# Fitting a helical minibinder to a GRF-like zinc ribbon protein

This site poses a mixed chemical problem: a binder has to cover hydrophobic side chains on short helices while accommodating loops rich in polar groups and aromatic rings. The target is a GRF-like zinc ribbon domain-containing protein from Pleosporales.

Target sequence: MTETWEVEALGPGHPTYSDVSVSEILLFLTRRPLQPQFPLLRPHCRVCGSATLDRHITRPSNPNGNASRPYYICMLCKSNNEEGWVTWDDERGVCNSNPTCYCGVPSRQDREGIARGRPGLGFWTCATGSCDYYSRWSNGWTIYTPQCVEFDPWLL

Starting 72-residue minibinder: MRELRRRYRRGLRIYRAFKRKLAVAYRIIMARIERDGGTDDNLRTLDRWYALNDLADRHFARFVRRLARMAQ

Co-folded model of the target and the binder:
């Protein structure tokens, strides 16, 4: 996991850093992103790789538009005192025009919760839980530039 | 100590080589935009280039932090 540089770069749909040509990079960049489909057929935990996930549905009383939403928790990560959160298992916040995650697919738009430092503001994350992509910027970048601006979610 | 320096140099070489390939890809993408205009496909390709560029920087930064922790 944190042992080698090359292992961290081998996510699905990503070019490898050590083997890739310019032509392969361009091919990857020019393909249209594959839309994720829900419910997910074979979700897996991006942290430990386990397919032993538990599917839950949030309570109907959940606030902020999250009532009755299906999601996955990784049981192995939970048993090791980790969060275990994997992903929502629905199409909410997912649109073809969204920034792509590291998997090469459209990301999910979501809203920061009260416990975060930016309650109510938007962010992007991997729609299938397969990678650790996260961006607080409307353009989907993960490193700040002057073009990066915070945003209110518009797909929720 | 010498082994950690060797690992750092190898990782830096791989990262720099990848960044050079990204720079070449950027020029090709910009040439396409100049030739064909800001089509939906061309702008999507550029957006994905920025995402991949950010990914490379984040992975290298993580690699460096890991080596620094191993040196402690």
């Amino acid at each position: 996991m944190t042992e080698t540089w090359e292992v961290e770069a081998l996510g699905p749909g990503h070019p490898t850093y050590s083997d890739v040509s310019v032509s392969e990079i361009l091919l990857f960049l020019t393909r249209r992103p594959l839309q994720p489909q829900f419910p997910l057929l074979r979700p897996h935990c991006r942290v430990c790789g386990s397919a032993t996930l538990d599917r839950h549905i949030t309570r109907p009383s959940n606030p902020n538009g999250n009532a009755s939403r299906p999601y996955y928790i990784c049981m192995l990560c939970k048993s090791n005192n980790e969060e275990g959160w994997v992903t929502w298992d629905d199409e909410r916040g997912v649109c073809n025009s969204n920034p792509t995650c590291y998997c090469g697919v459209p990301s999910r738009q979501d809203r920061e919760g009260i416990a975060r430092g930016r309650p109510g503001l938007g962010f992007w994350t991997c729609a299938t839980g397969s990678c650790d992509y996260y961006s607080r910027w409307s353009n989907g970048w993960t490193i700040y530039t002057p073009q990066c601006v915070e945003f209110d979610p518009w797909l929720l | 100590m010498r082994e950690l320096r060797r690992r750092y140099r190898r990782g830096l070489r791989i990262y720099r080589a990848f960044k050079r390939k990204l720079a070449v890809a950027y020029r090709i993408i910009m040439a396409r935009i100049e030739r064909d205009g800001g089509t939906d496909d061309n702008l999507r390709t550029l957006d994905r280039w920025y995402a991949l560029n950010d990914l490379a920087d984040r992975h290298f930064a993580r690699f460096v932090r890991r080596l620094a922790r191993m040196a402690q």

All structures and mutation effects described here come from computation, with no experimental measurement. Each round mutates the running best and is compared with it. Residues belong to the binder unless marked as the target's.

## The central face and its rim

What happens when F18Y in helix 1 joins R48D and L55W in helix 2?

Prediction: The combination is predicted to be deleterious and is dropped. Originally, F18 lies against target Y17, V20 and I25, R48 hydrogen-bonds to the backbone of target F28, L29 and R31, and L55 meets target Y102. The variant cannot be placed reliably. Aspartate cannot donate arginine's hydrogen bonds, a plausible cost, but any of these mutations could be responsible.

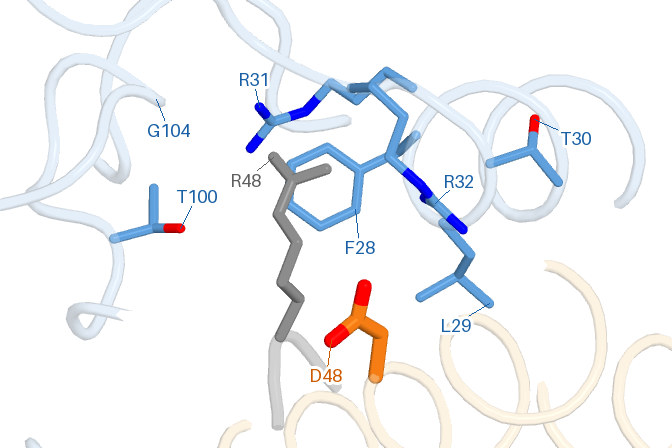
R48D near target F28, L29 and R31, with the old side chain gray, the new one orange and target residues blue. The close-ups each come from a single predicted structure, whose polar contacts are dashed; the description keeps to bonds found in a majority of the models.

How does I14K in helix 1 fare?

Prediction: It is predicted to be neutral, so I14 stays. Isoleucine contacts target W5, Y17 and S18, whereas lysine forms a salt bridge with target E6. The charge pair may offset the lost packing.

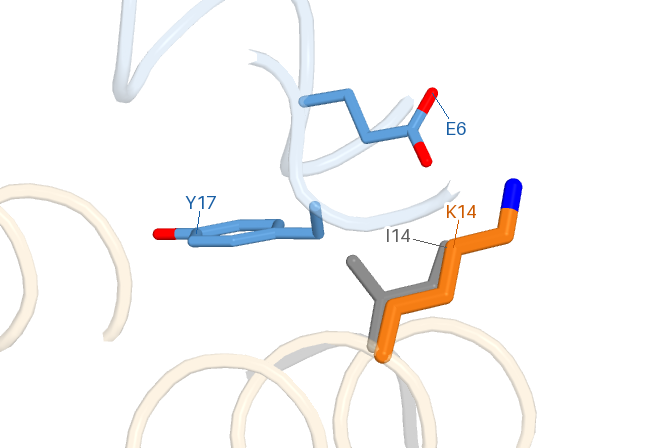
I14K with target E6 and Y17.

What does L55R do in helix 2?

Prediction: The variant is predicted to bind more tightly and becomes the running best. Arginine keeps leucine's contact with target Y102 and adds hydrogen bonds to target Y17 and the backbone of target A9. Its long stem and polar tip apparently suit this mixed surface, even though R58 loses its hydrogen bond to target Y102 and R62 its salt bridge to target D132.

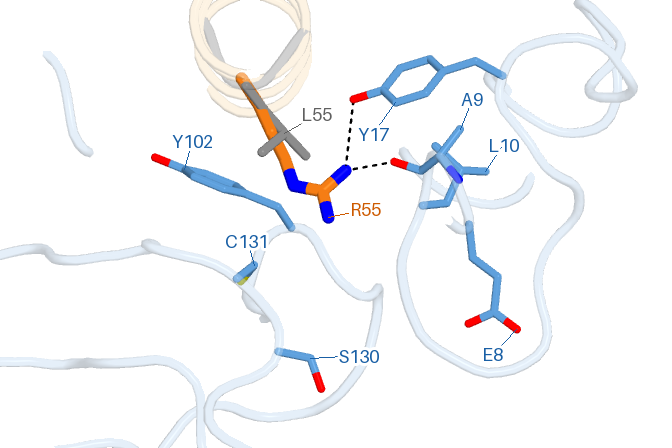
L55R with target A9, Y17 and Y102.

Do K21R and V24I in helix 1 make a difference?

Prediction: Predicted affinity is about the same, and neither is kept. Like lysine, R21 bonds to the backbone of target V20, and it also reaches that of target Y17, without evident benefit. Either side chain at 24 rests on target V22.

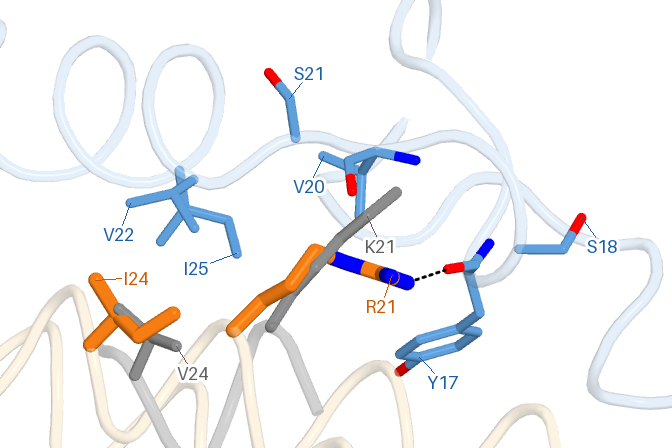
K21R and V24I with target Y17, V20 and V22.

## Helix 2 and the target's loops

What follows from pairing Y50R with R58Y?

Prediction: The pair comes out ahead in the prediction and is carried forward. Y50 has no consistent partner, but R50 hydrogen-bonds to the backbone of target T100 and lies against target G140 and W141. Position 58 trades a salt bridge with target D132 for contact with target Y102. Nearby, D47 gains hydrogen bonds to target T100. Better anchoring of this loop may explain the gain, though neither mutation is tested alone.

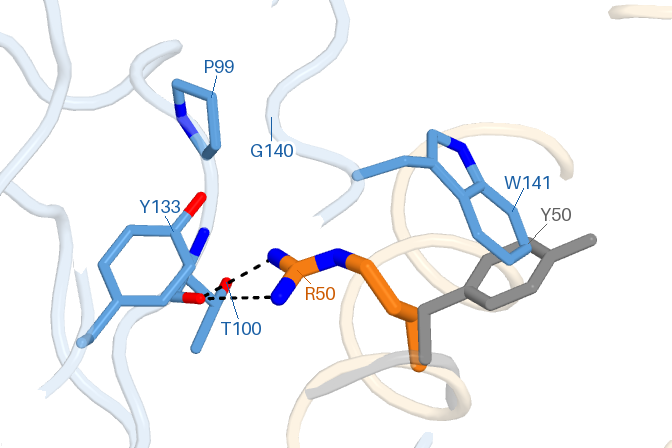
Y50R with target T100, G140 and W141.

And if R50G comes with R66K, near the end of helix 2?

Prediction: Predicted affinity is lower, so both arginines stay. Glycine only grazes target W141, and the bonds from both R50 and D47 to target T100 disappear. Position 66 merely brushes the target's N-terminus either way, making R50G the likelier cause.

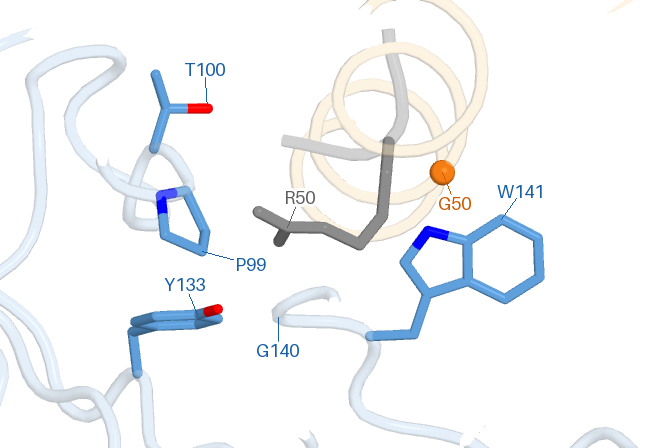
R50G with target T100, G140 and W141.

## Helix 1 and the hydrophobic ridge

What is the effect of A25K?

Prediction: It is predicted to be strongly deleterious and is discarded. Alanine sits against target L26, while the lysine variant has no dependable binding arrangement. A long, charged side chain probably fits poorly against this nonpolar surface.

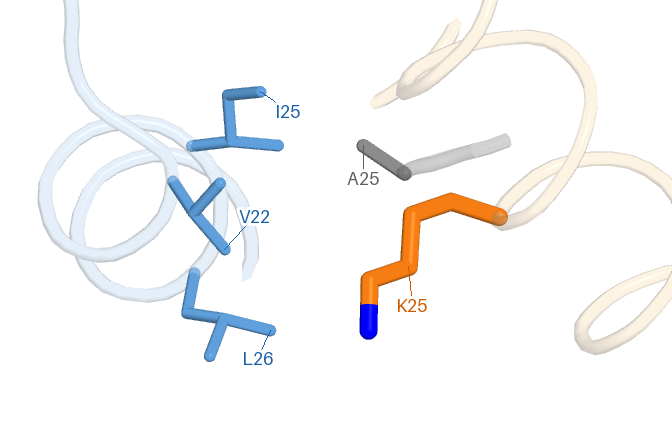
A25K with target V22, I25 and L26.

How does K21R behave alone?

Prediction: It comes out level in the prediction, and K21 remains. Arginine again keeps the backbone bond to target V20 and adds one to target Y17. An extra hydrogen bond need not help, perhaps because it replaces a bond to water.

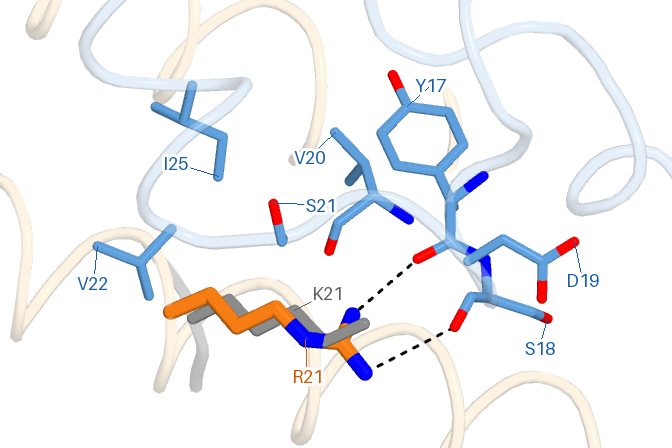
K21R with target Y17, V20, S21 and V22.

What does the aromatic ring of I29F bring?

Prediction: The mutation is predicted to be neutral and is not adopted. Contact moves from target L26 to target L29, apparently an even exchange of hydrophobic partners.

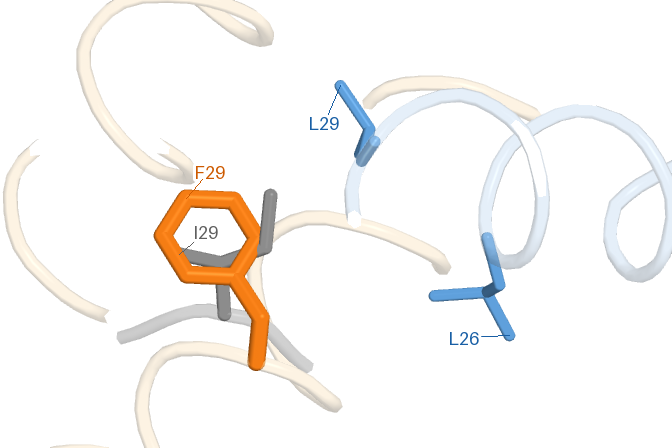
I29F with target L26 and L29.

## The aromatic patches and neighbouring surfaces

Does adding a hydroxyl through A56S matter in helix 2?

Prediction: Predicted affinity hardly changes, so the running best stands. Alanine skims target W5 and Y17. Serine meets target Y17 more fully, but its hydroxyl gains no hydrogen bond to the target.

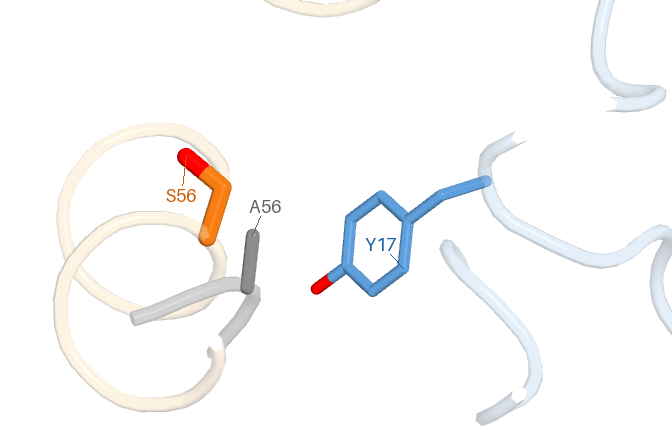
A56S with target Y17.

How do D54E, A56V and Y58F act together in helix 2?

Prediction: This variant is predicted to bind much more tightly and becomes the running best. E54 retains aspartate's contact with target Y102, and its longer side chain hydrogen-bonds to the backbone and side chain of target T142. V56 settles against target W5 and Y17, which alanine scarcely reaches. The ring at 58 moves from target Y102 to target D132. Longer polar reach and fuller hydrophobic packing may both contribute, but this round cannot separate them.

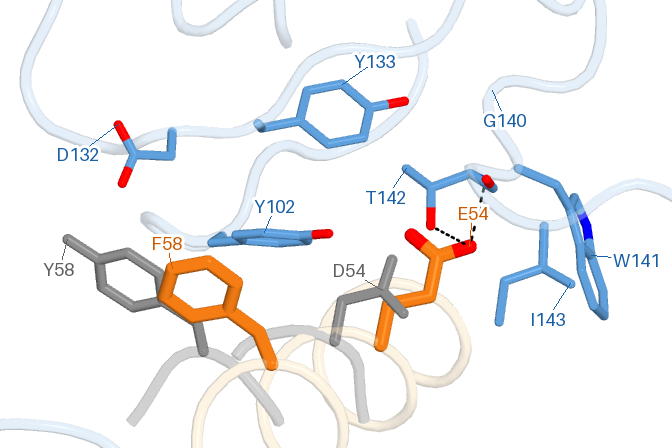
D54E and Y58F with target Y102, D132 and T142.

What about I14Q and Y15T in helix 1, with R50L in helix 2?

Prediction: The set comes out far behind in the prediction and is dropped. Q14 still touches target W5 and bonds to the backbone of target T4 and E6, but leaves target Y17 and S18. T15 loses tyrosine's contact with target W5. L50 has no lasting partner, whereas R50 bonds to the backbone of target T100 and G140. The binder also shifts, so blame is hard to assign.

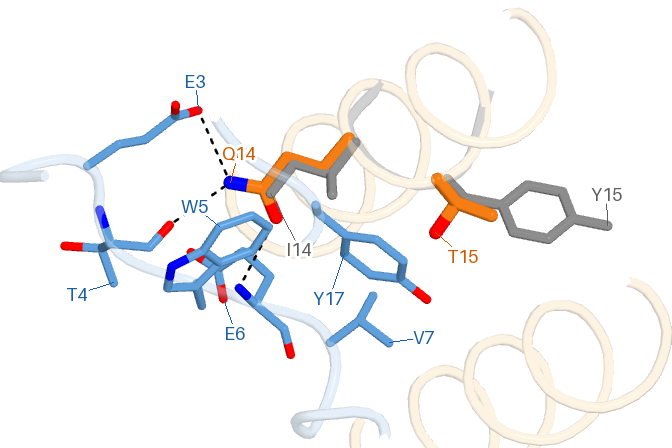
I14Q and Y15T with target T4, W5, E6 and Y17.

What does V24I do by itself in helix 1?

Prediction: It is predicted to be neutral, and V24 stays. Both side chains touch target V22, and the extra carbon finds no new partner.

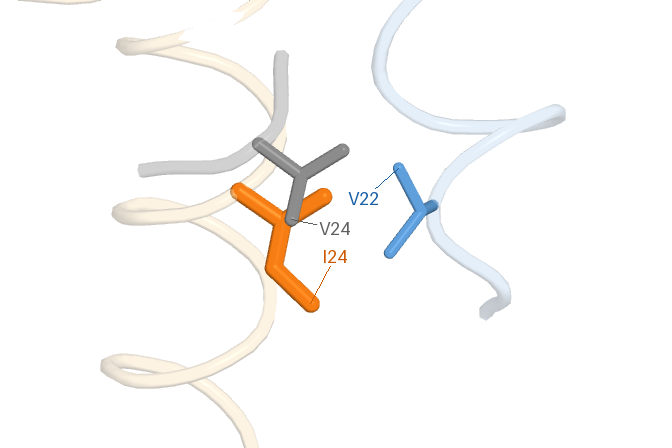
V24I with target V22.

## Along the target's exposed backbone

How do R50Y and E54N in helix 2 compare with the running best?

Prediction: Predicted affinity is much lower, and neither is kept. Tyrosine loses arginine's hold on target T100, G140 and W141. The shorter asparagine still meets target Y102 but no longer bonds to target T142. Both losses plausibly loosen the grip on these loops.

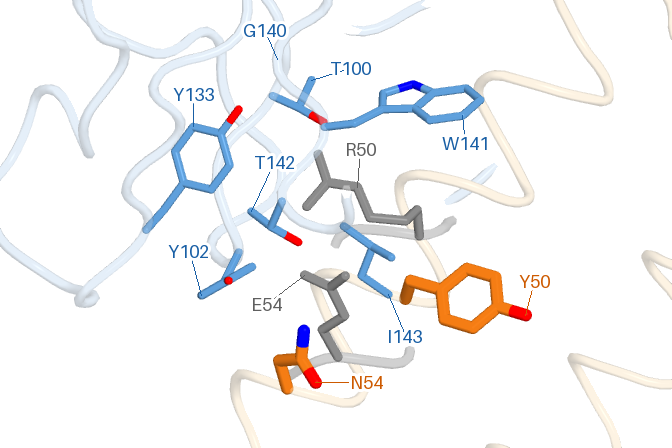
E54N and R50Y with target T100, Y102, G140 and T142.

What happens next door with A51T?

Prediction: The variant is predicted to bind far more weakly, so A51 stays. Threonine keeps alanine's contact with target T100 and adds hydrogen bonds to it, which does not explain the result. Crowding is one possibility, since R48 loses its backbone bond to target G104, and R44 and D47 leave target P33 and P99, respectively.

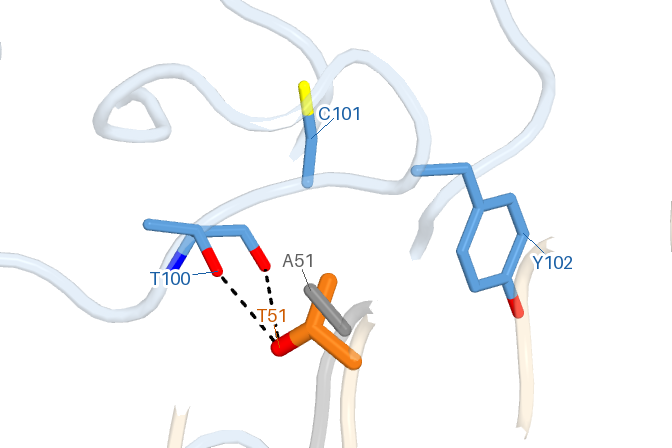
A51T with target T100, C101 and Y102.

What results from R48W, R50Y and R55D in helix 2?

Prediction: Together they are predicted to be highly deleterious and are discarded. Each original arginine hydrogen-bonds to the target's backbone, and no trustworthy complex emerges for the variant. The replacements probably cannot reproduce that bonding to carbonyl groups, although their individual effects are unresolved.

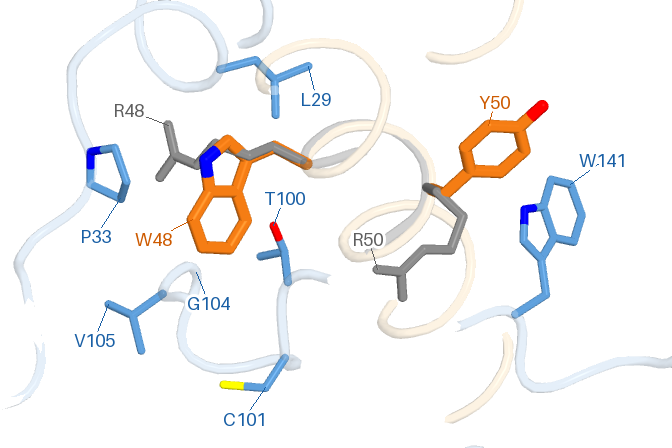
R48W and R50Y laid onto the earlier design's pose, with target L29, T100, G104 and W141.

How does K21R in helix 1 fare alongside F58Y and H59Q in helix 2?

Prediction: The combination is predicted to be neutral, leaving the running best unchanged. R21 again adds a backbone bond to target Y17. Y58 keeps contact with target D132 and adds target Y102, while Q59 loses histidine's hydrogen bond to target Y17. These changes may cancel, or each may matter little.

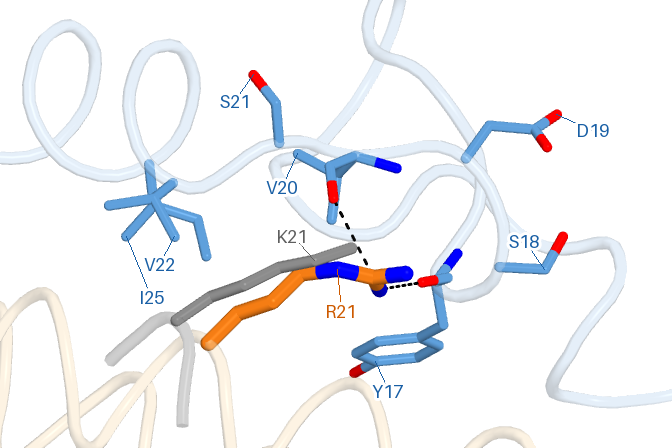
K21R with target Y17, V20 and V22.

## The whole interface

The overall best design carries Y50R, D54E, L55R, A56V and R58F (by way of Y58), and its predicted affinity is much higher than the starting design's.

Final sequence: MRELRRRYRRGLRIYRAFKRKLAVAYRIIMARIERDGGTDDNLRTLDRWRALNERVDFHFARFVRRLARMAQ

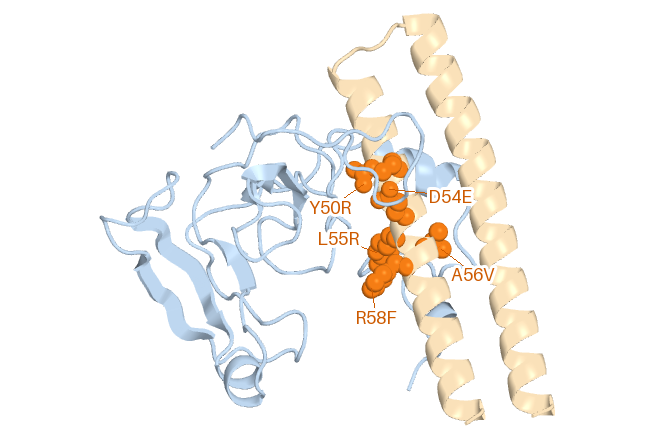
The final complex, with the target pale blue, the binder pale orange and side chains that differ from the start as orange spheres.

The predictions favor a largely hydrophobic face on helix 1: I14, Y15 and F18 cover the region around target W5 and Y17, while V24, A25, I28 and I29 follow target V22 and L26. On helix 2, W49 and L52 meet target L29, and V56, F60 and F63 gather around target W5.

Against the loops, they favor long hydrogen-bonding side chains: arginines at 48, 50 and 55 for the target's backbone, and glutamate at 54 for target T142, with an aromatic ring at 58. Of the retained mutations, only L55R shows its benefit in isolation.

Positions 21, 24 and 29 tolerate the similar side chains tried, without gain. The predictions favor keeping alanine at 25 and 51, avoiding lysine and threonine there respectively, and avoiding combinations that strip helix 2 of its hydrogen bonds to the target's backbone.